# Substitutions in a minibinder against an S9 peptidase

The target was the peptidase S9 prolyl oligopeptidase catalytic domain-containing protein from leotiomyceta.

Target sequence: MVKYAVDKYGGDSEKVFVTGSSSGAMMTQVMAGAYPDVFKAASAYSGVPDGCFFVQGATATQDPPGWNNACANGQTTKTAQQWGDATRGYFPGYNGTRPRMLIWHGTADNTLRYPNYQESLKQWSNVLGLTTSKTASNTPQSGYTQTIYGDGDSNTAKLVGYSGQGVGHTVPVHESADIAFFGI

Starting binder sequence: MKIDKEFIEKIEELSGKYFGPDFNIKIYIKSPDIIITVYINAKNGRVTKIKFKDKKTGEVIILTEEEIYQ

Modelled complex:
Amino acid sequence: MVKYAVDKYGGDSEKVFVTGSSSGAMMTQVMAGAYPDVFKAASAYSGVPDGCFFVQGATATQDPPGWNNACANGQTTKTAQQWGDATRGYFPGYNGTRPRMLIWHGTADNTLRYPNYQESLKQWSNVLGLTTSKTASNTPQSGYTQTIYGDGDSNTAKLVGYSGQGVGHTVPVHESADIAFFGI
Amino acid sequence: MKIDKEFIEKIEELSGKYFGPDFNIKIYIKSPDIIITVYINAKNGRVTKIKFKDKKTGEVIILTEEEIYQ
């Protein structure tokens, strides 16, 4: 009975969404870039831009996997085009709709430092073709600055960022905000 | 799409195969009648839980990691 439910729904899903924190956020951003035809939206907490954490000269079989100090310390800066090309390179030739993106980061993150928030927004604004943004203070709660790119609101825009003033690496998960952004 | 070994391996390869302190990924799958939530340990790509929620009734069925991999 349990296998039946998984088999029935696992392959025929209409809309798929992904979220994760830290290394899971890195994977979340990669999933959105590599499977743009699968994921409708994603929410990443304390991540890095696609391509940022790649260790130059590392092999796919390295164990343990490399730690990219420059990326982790927020020292990797690229143009919007360079960042967007990194994400687009995961699925060459894709011309369809890409996932809506929700990005969360704390200003006091000492593990994956805060410039990664700014670089992720730069990356995804280029990927999604968004050139305008607006901000709101204390949204969704005190100490958070919301940034909305392009048209729409908190739950309909193609790219939204939440910056938590003084928040560290473990950004509290805002499940209801994620659910509302996904429309589920 | 299938959440299988090949999918996880591709994502791990592209992300740089990093093991981090926060290993949880959630995938939500919305169909007309049900929401499926897949919980994945990012460290090893194992599915740790699957939740099925009937959207009309609110009924919930949960598969544990043991039940998934038996």
């Amino acid at each position: 009975m349990v296998k039946y439910a998984v088999d029935k729904y696992g392959g025929d899903s209409e809309k798929v969404f992904v979220t994760g924190s830290s290394s899971g956020a890195m994977m979340t951003q990669v999933m959105a870039g590599a499977y743009p035809d699968v994921f409708k939206a994603a929410s990443a907490y304390s991540g890095v831009p696609d391509g940022c954490f790649f260790v130059q000269g590392a092999t796919a079989t390295q164990d343990p996997p490399g730690w990219n100090n420059a990326c982790a310390n927020g020292q990797t800066t690229k143009t919007a085009q360079q960042w967007g090309d990194a994400t687009r390179g995961y699925f060459p030739g894709y011309n369809g709709t890409r996932p809506r993106m929700l990005i969360w980061h704390g200003t006091a993150d000492n593990t994956l430092r805060y410039p990664n928030y700014q670089e992720s927004l730069k990356q995804w604004s280029n990927v999604l073709g968004l050139t305008t943004s607006k901000t709101a203070s204390n949204t969704p709660q005190s100490g958070y600055t919301q940034t909305i790119y392009g048209d729409g609101d908190s739950n309909t825009a193609k790219l939204v960022g939440y910056s938590g003033q003084g928040v560290g690496h473990t950004v509290p998960v805002h499940e209801s905000a994620d659910i509302a952004f996904f429309g589920i | 799409m299938k959440i299988d070994k090949e999918f996880i391996e591709k994502i791990e390869e592209l992300s740089g195969k990093y093991f981090g302190p926060d290993f949880n990924i959630k995938i939500y799958i919305k169909s007309p009648d049900i929401i499926i939530t897949v919980y994945i340990n990012a460290k090893n790509g194992r599915v740790t839980k699957i939740k099925f929620k009937d959207k009309k009734t609110g009924e919930v069925i949960i598969l544990t990691e043991e039940e998934i991999y038996q």

All structures and binding effects here were computed and would need experimental confirmation.

## Design 1: K17A, K26F, Y28F

Lys17, in the binder's first helix, touched target Ala60. On its first strand, Lys26 formed a salt bridge with target Glu175, and Tyr28 lay against target Phe17, Ile179, Phe182 and Ile184. Computationally, the binder carrying all three substitutions bound unfavorably compared with the starting design. The strand kept its backbone hydrogen bonds to the target, but Phe26 lost the salt bridge and Phe28 lost Ile179, either of which may have contributed.

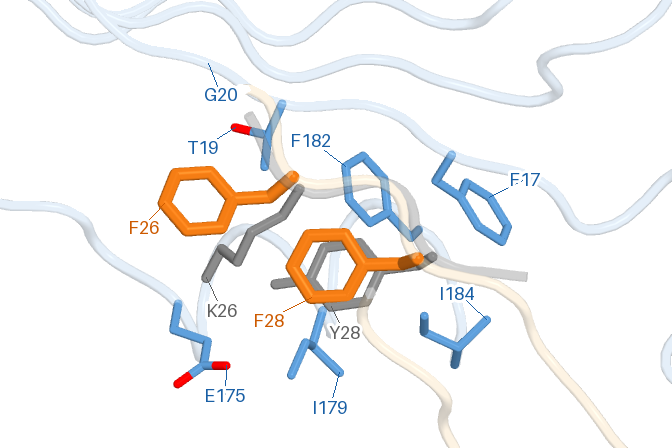
Y28F and K26F (old side chains gray, new orange) are shown with target Phe17, Thr19, Glu175 and Ile179 (blue). Each close-up shows one of several predicted models, with close polar atoms joined by dashes; the text counts only contacts that most of the models share.

## Design 2: F7L, I27V

Binder Phe7, in the first helix, rested on target Met31 and Tyr35, while strand residue Ile27 met target Val18. The model said these substitutions weakened the interface. Val27 still reached Val18, but Leu7 exchanged Met31 for target Val38, suggesting a poorer fit.

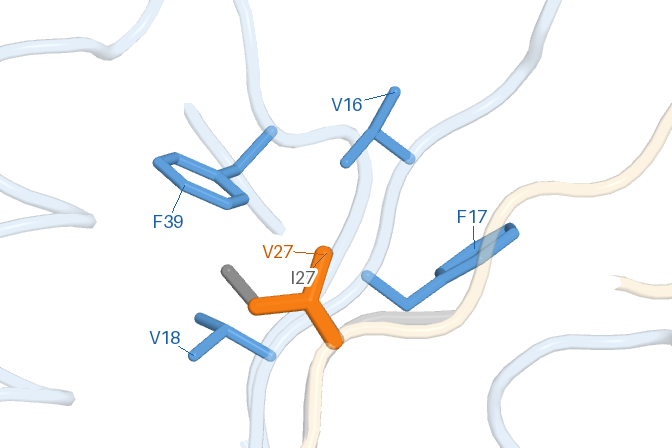
I27V is shown with target Val16, Phe17, Val18 and Phe39.

## Design 3: F7K, K10E

Binder Phe7 and Lys10, a helical turn apart, both touched target Tyr35. If F7K and K10E were introduced, binding was expected to weaken. Neither new residue held a steady contact, and the binder shifted, plausibly because charged Lys7 suited the hydrophobic surface poorly.

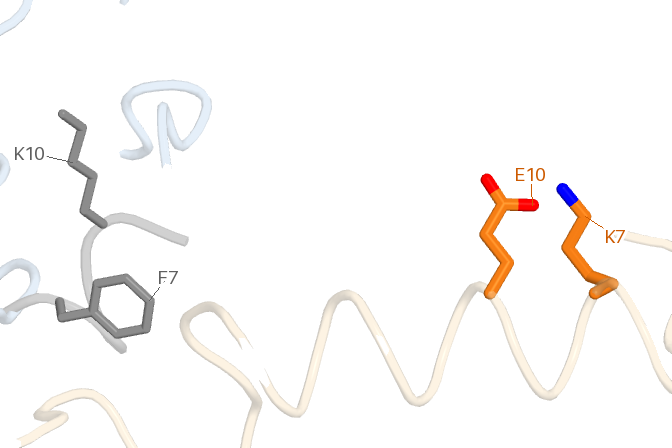
F7K and K10E are shown with the old binder overlaid on the new pose.

## Design 4: K10L, G16F, F52W

Binder Lys10 touched target Tyr35, helical Gly16 had no lasting partner, and third-strand Phe52 met target Ala5. Following these substitutions, the binder was predicted to bind more weakly. Leu10 kept Tyr35, Phe16 grazed target Pro65, and Trp52 met target Tyr9. The binder moved, perhaps to accommodate the added bulk.

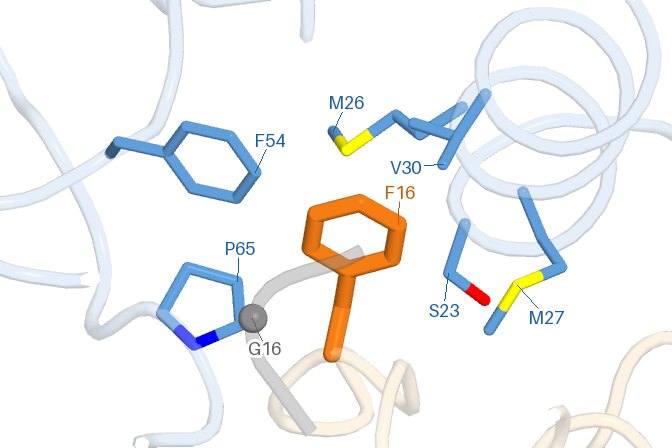
G16F is shown in overlaid poses with target Met27, Phe54 and Pro65.

## Design 5: P32K

Binder Pro32 sat in a loop without steady target contact. Once P32K was introduced, the design became a tighter binder in the model and was carried forward. Lys32 found no steady partner either, but hydrogen bonds appeared from binder Tyr28 to target Glu175 and from binder Lys55 to the backbone of target Ile184. Removing proline's backbone constraint may have let the adjoining strands settle.

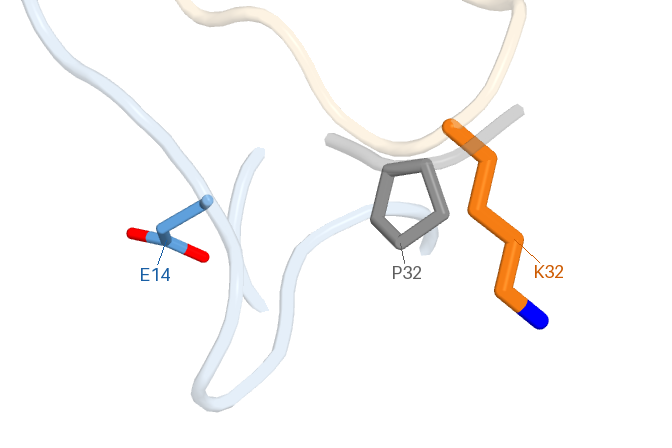
P32K is shown with target Glu14.

## Design 6: S31T

Binder Ser31, at the first strand's end, hydrogen-bonded to the backbone of target Tyr9. The S31T variant's predicted interaction roughly kept the strength of the running best, which stayed in place. Thr31 only brushed target Ser13 and Glu14, though new contacts elsewhere, around target Ser21 to Ser23, may have compensated.

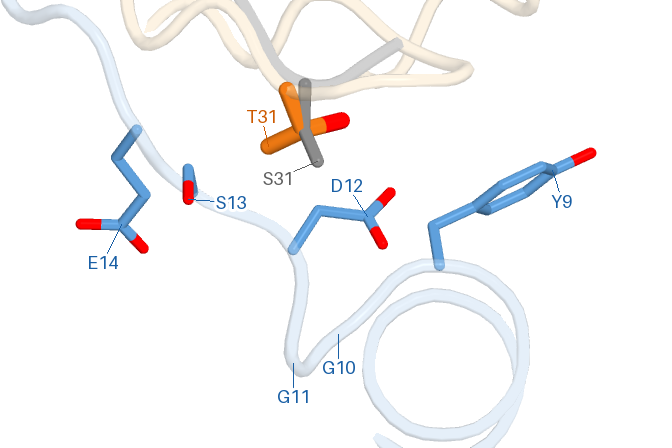
S31T is shown with target Tyr9, Ser13 and Glu14.

## Design 7: K10E, S15A, F23M

In the running best, binder Lys10 grazed target Tyr35, helical Ser15 skimmed the surface around target Met27, and loop residue Phe23 brushed target Ser23. Computationally, the variant bound favorably compared with the running best, and all three substitutions were kept. Glu10 hydrogen-bonded to Tyr35, while binder Ala15 and Met23 both settled against Met27. Helix-favoring alanine and flexible methionine plausibly suited this nonpolar spot, although no substitution was tested alone.

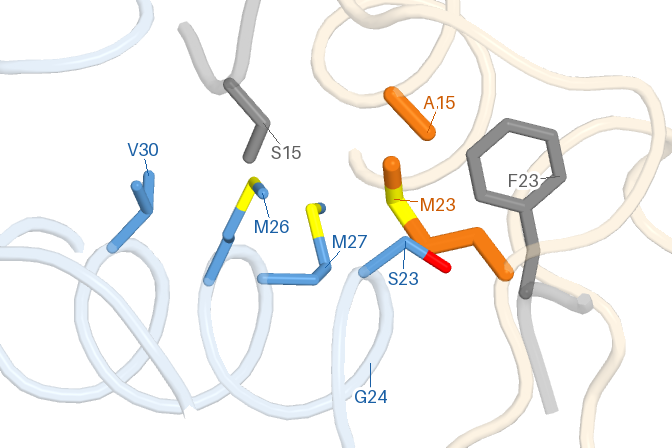
F23M and S15A are shown with target Ser23, Met27 and Val30.

## Design 8: F7L

Binder Phe7 now nestled among target Met31, Tyr35 and Phe39. The model said F7L alone greatly weakened the interface. Leu7 held no steady contact, and binder Ile11 and Ala15 lost target Met27. The larger aromatic ring probably helped seat the whole helix.

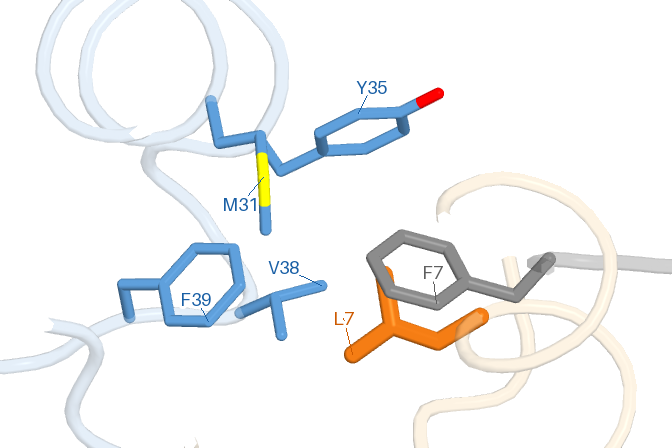
F7L is shown with target Met31, Tyr35, Val38 and Phe39.

## Design 9: I11M, F19P

Binder Ile11, in the first helix, touched target Met27 and Met31, and loop residue Phe19 touched target Gly66 and Trp67. With both substitutions introduced, binding was expected to improve, and this became the running best. Met11 retained only Met31, whereas Pro19 kept both partners and added target Phe53. Proline may have stiffened the loop against these aromatic rings, but its effect could not be separated from that of Met11.

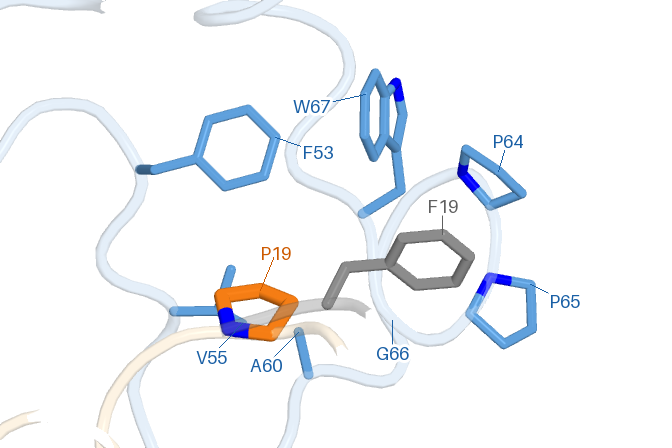
F19P is shown with target Phe53, Gly66 and Trp67.

## Design 10: F7L, K30D

Binder Phe7 still met target Met31, Tyr35 and Phe39, while first-strand Lys30 paired its backbone with target Lys15 and leaned on target Ile184. Following both substitutions, the modelled binder bound far more weakly. Asp30 preserved those contacts, but Leu7 reached only Tyr35, consistent with the earlier cost of removing the ring.

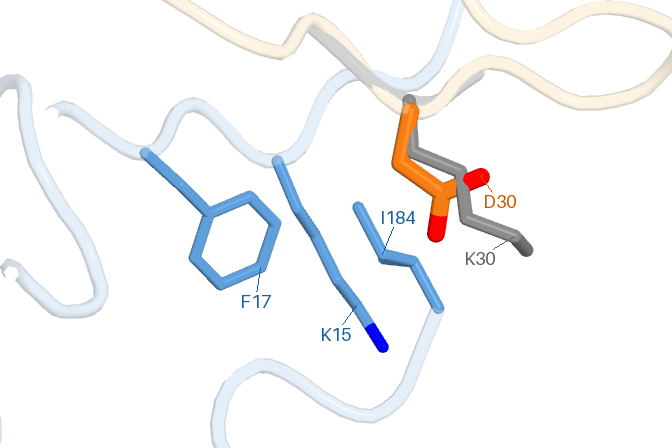
K30D is shown with target Lys15, Phe17 and Ile184.

## Design 11: F7L, V47I, I68V

Binder Phe7 occupied the same patch, third-strand Val47 lacked steady target contact, and second-helix Ile68 touched target Met1. Once all three were substituted, the design became a much weaker predicted binder. Leu7 met only target Val38, and neither Ile47 nor Val68 engaged the target steadily. The conservative additions apparently could not offset F7L.

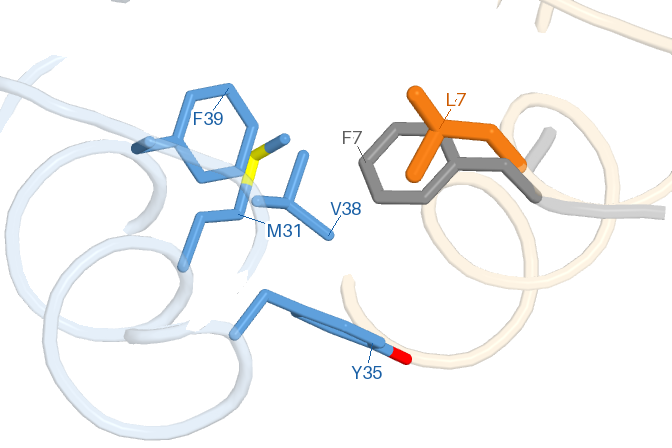
F7L is shown beside target Met31, Tyr35, Val38 and Phe39.

## Design 12: K30D

Binder Lys30, which contacted target Lys15 and Ile184, was substituted alone. The variant's computed interaction lost considerable strength against the running best. Asp30 kept both contacts, so they did not explain the drop, although binder Lys2 and Ile3 lost their packing elsewhere. Aspartate's low preference for strands was one possible cause.

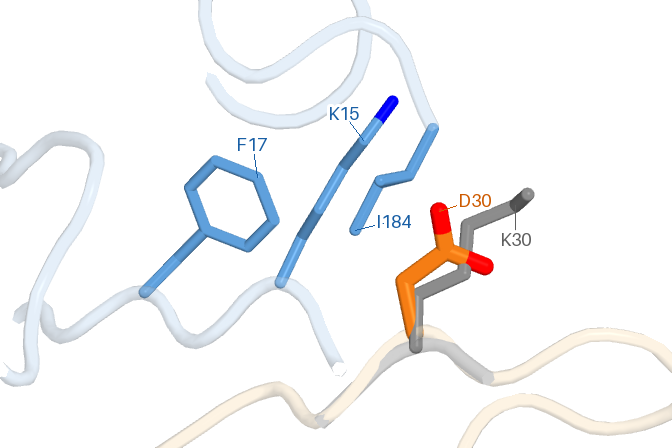
K30D is shown beside target Lys15, Phe17 and Ile184.

## Design 13: E12K, K30D, I68V

Binder Glu12, in the first helix, had no steady partner; Lys30 met target Lys15 and Ile184, and Ile68 met target Met1. Computationally, this variant bound comparably to the running best and was not adopted. Asp30 and Val68 retained those partners, and Lys12 grazed target Ala60. New contacts, including a backbone hydrogen bond between binder Gly16 and target Thr59, may have offset K30D, whose cost evidently depended on context.

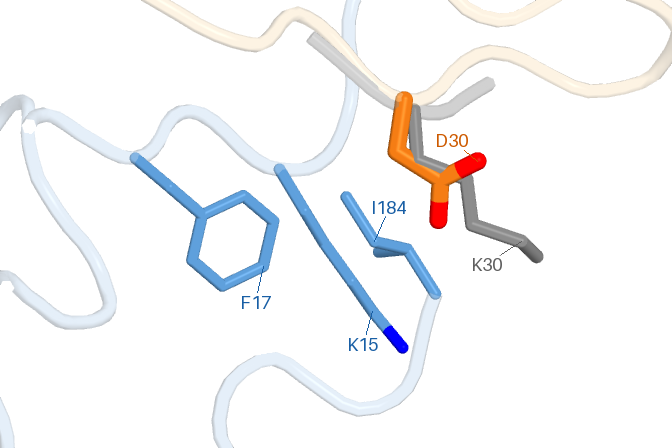
K30D is shown near target Lys15, Phe17 and Ile184.

## Design 14: L14N

Binder Leu14, in the first helix, lay against target Met27, Val30 and Tyr90. The model said L14N sharply weakened the interface. Asn14 merely skimmed target Met27 and Tyr35, the binder shifted, and its Phe7 lost target Met31. A polar amide was probably ill suited to this hydrophobic surface.

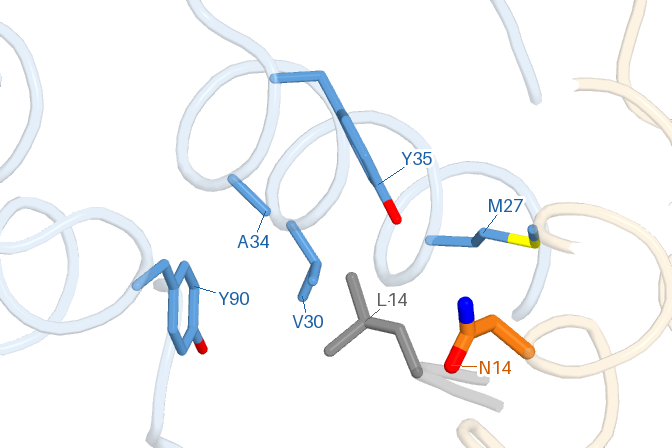
L14N is shown with target Met27, Val30, Tyr35 and Tyr90.

## Design 15: I34E

Binder Ile34, on the second strand, rested on target Tyr9. If I34E was introduced, binding was predicted to weaken greatly. Glu34 scarcely reached the ring, suggesting that a charged side chain could not replace the packing of a nonpolar, strand-favoring one.

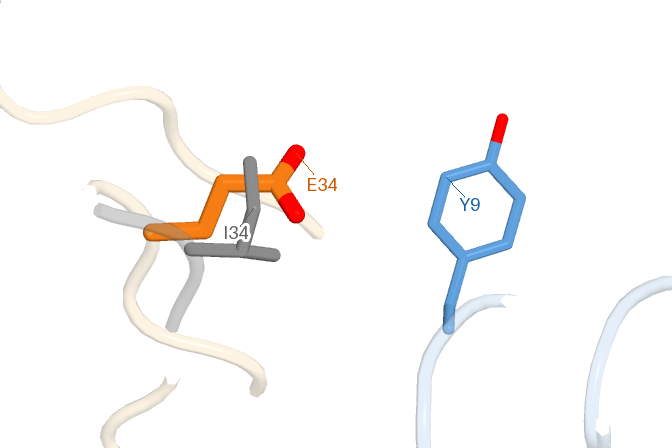
I34E is shown with target Tyr9.

## Design 16: F7V, F52I, I68Q

Binder Phe7 touched target Met31, Tyr35 and Phe39, Phe52 touched target Ala5 and Tyr9, and Ile68 touched target Met1. Following these substitutions, the binder bound far more weakly in the prediction. Val7 kept only Tyr35 and Ile52 only Tyr9, while Gln68 still met Met1. Losing two rings likely left the interface underfilled.

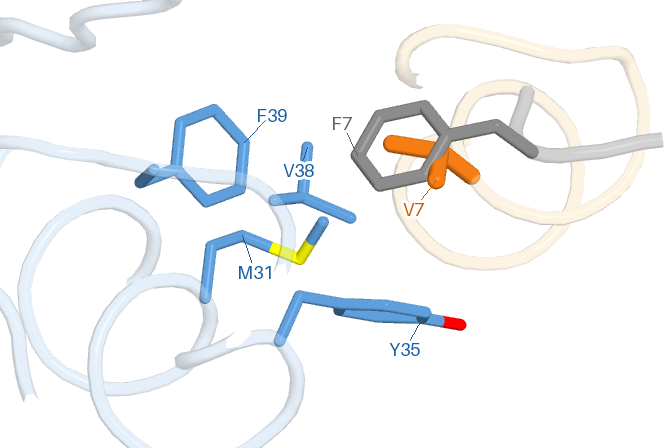
F7V is shown with target Met31, Tyr35, Val38 and Phe39.

## Design 17: Y18F, I27T, A42V

Binder loop residue Tyr18 lay against target Val30 and Phe53 and hydrogen-bonded to target Tyr90. Binder Ile27 lightly touched target Val16 to Val18 and Phe39, and loop residue Ala42 met target Met27. Once all three were substituted, the design became a much weaker binder in the model. Phe18 lost the hydrogen bond, Thr27 remained in light contact, Val42 added target Ser23, and the pose changed. The missing hydroxyl, a more polar strand or extra loop bulk could each have contributed.

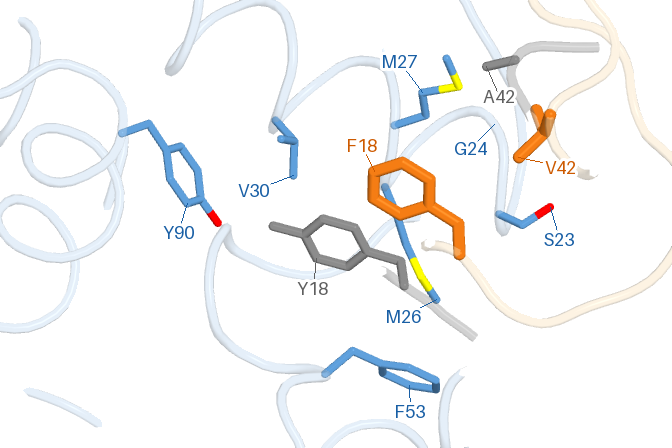
Y18F and A42V are shown with target Met27, Val30, Phe53 and Tyr90.

## The resulting binder and the target's preferences

Design 9 was the best overall, carrying K10E, I11M, S15A, F19P, F23M and P32K. It was predicted to bind far better than the start, with a confidently modelled interface.

Final binder sequence: MKIDKEFIEEMEELAGKYPGPDMNIKIYIKSKDIIITVYINAKNGRVTKIKFKDKKTGEVIILTEEEIYQ

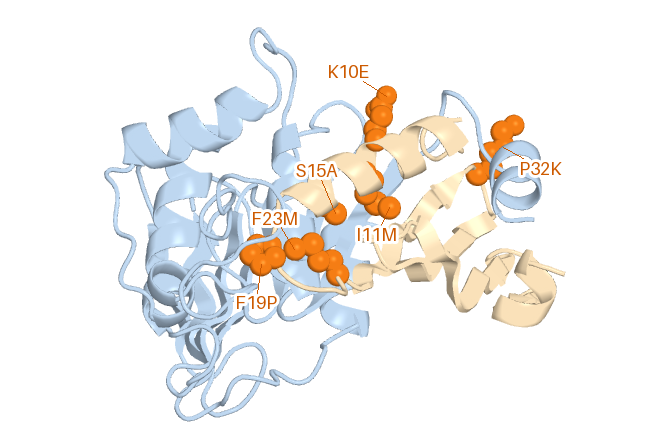
The final complex is shown with the target pale blue, the binder pale orange and substituted side chains as orange spheres.

The predictions favored a binder helix with a hydrophobic face: aromatic Phe7 against target Met31, Tyr35 and Phe39, and nonpolar Leu14 against target Met27, Val30 and Tyr90. They also favored nonpolar Ile34 against target Tyr9, and lysine over proline at binder position 32. Binder Glu10, Met11, Ala15, Pro19 and Met23 were supported only in combinations.

The favored binder paired its first strand with target Lys15, Phe17 and Thr19, and offered polar groups from Lys26 and Tyr28 to target Glu175 and from Tyr18 to target Tyr90. The predictions argued against removing the ring at binder position 7, placing polar residues at 14 or 34, and introducing Asp30 without compensating changes.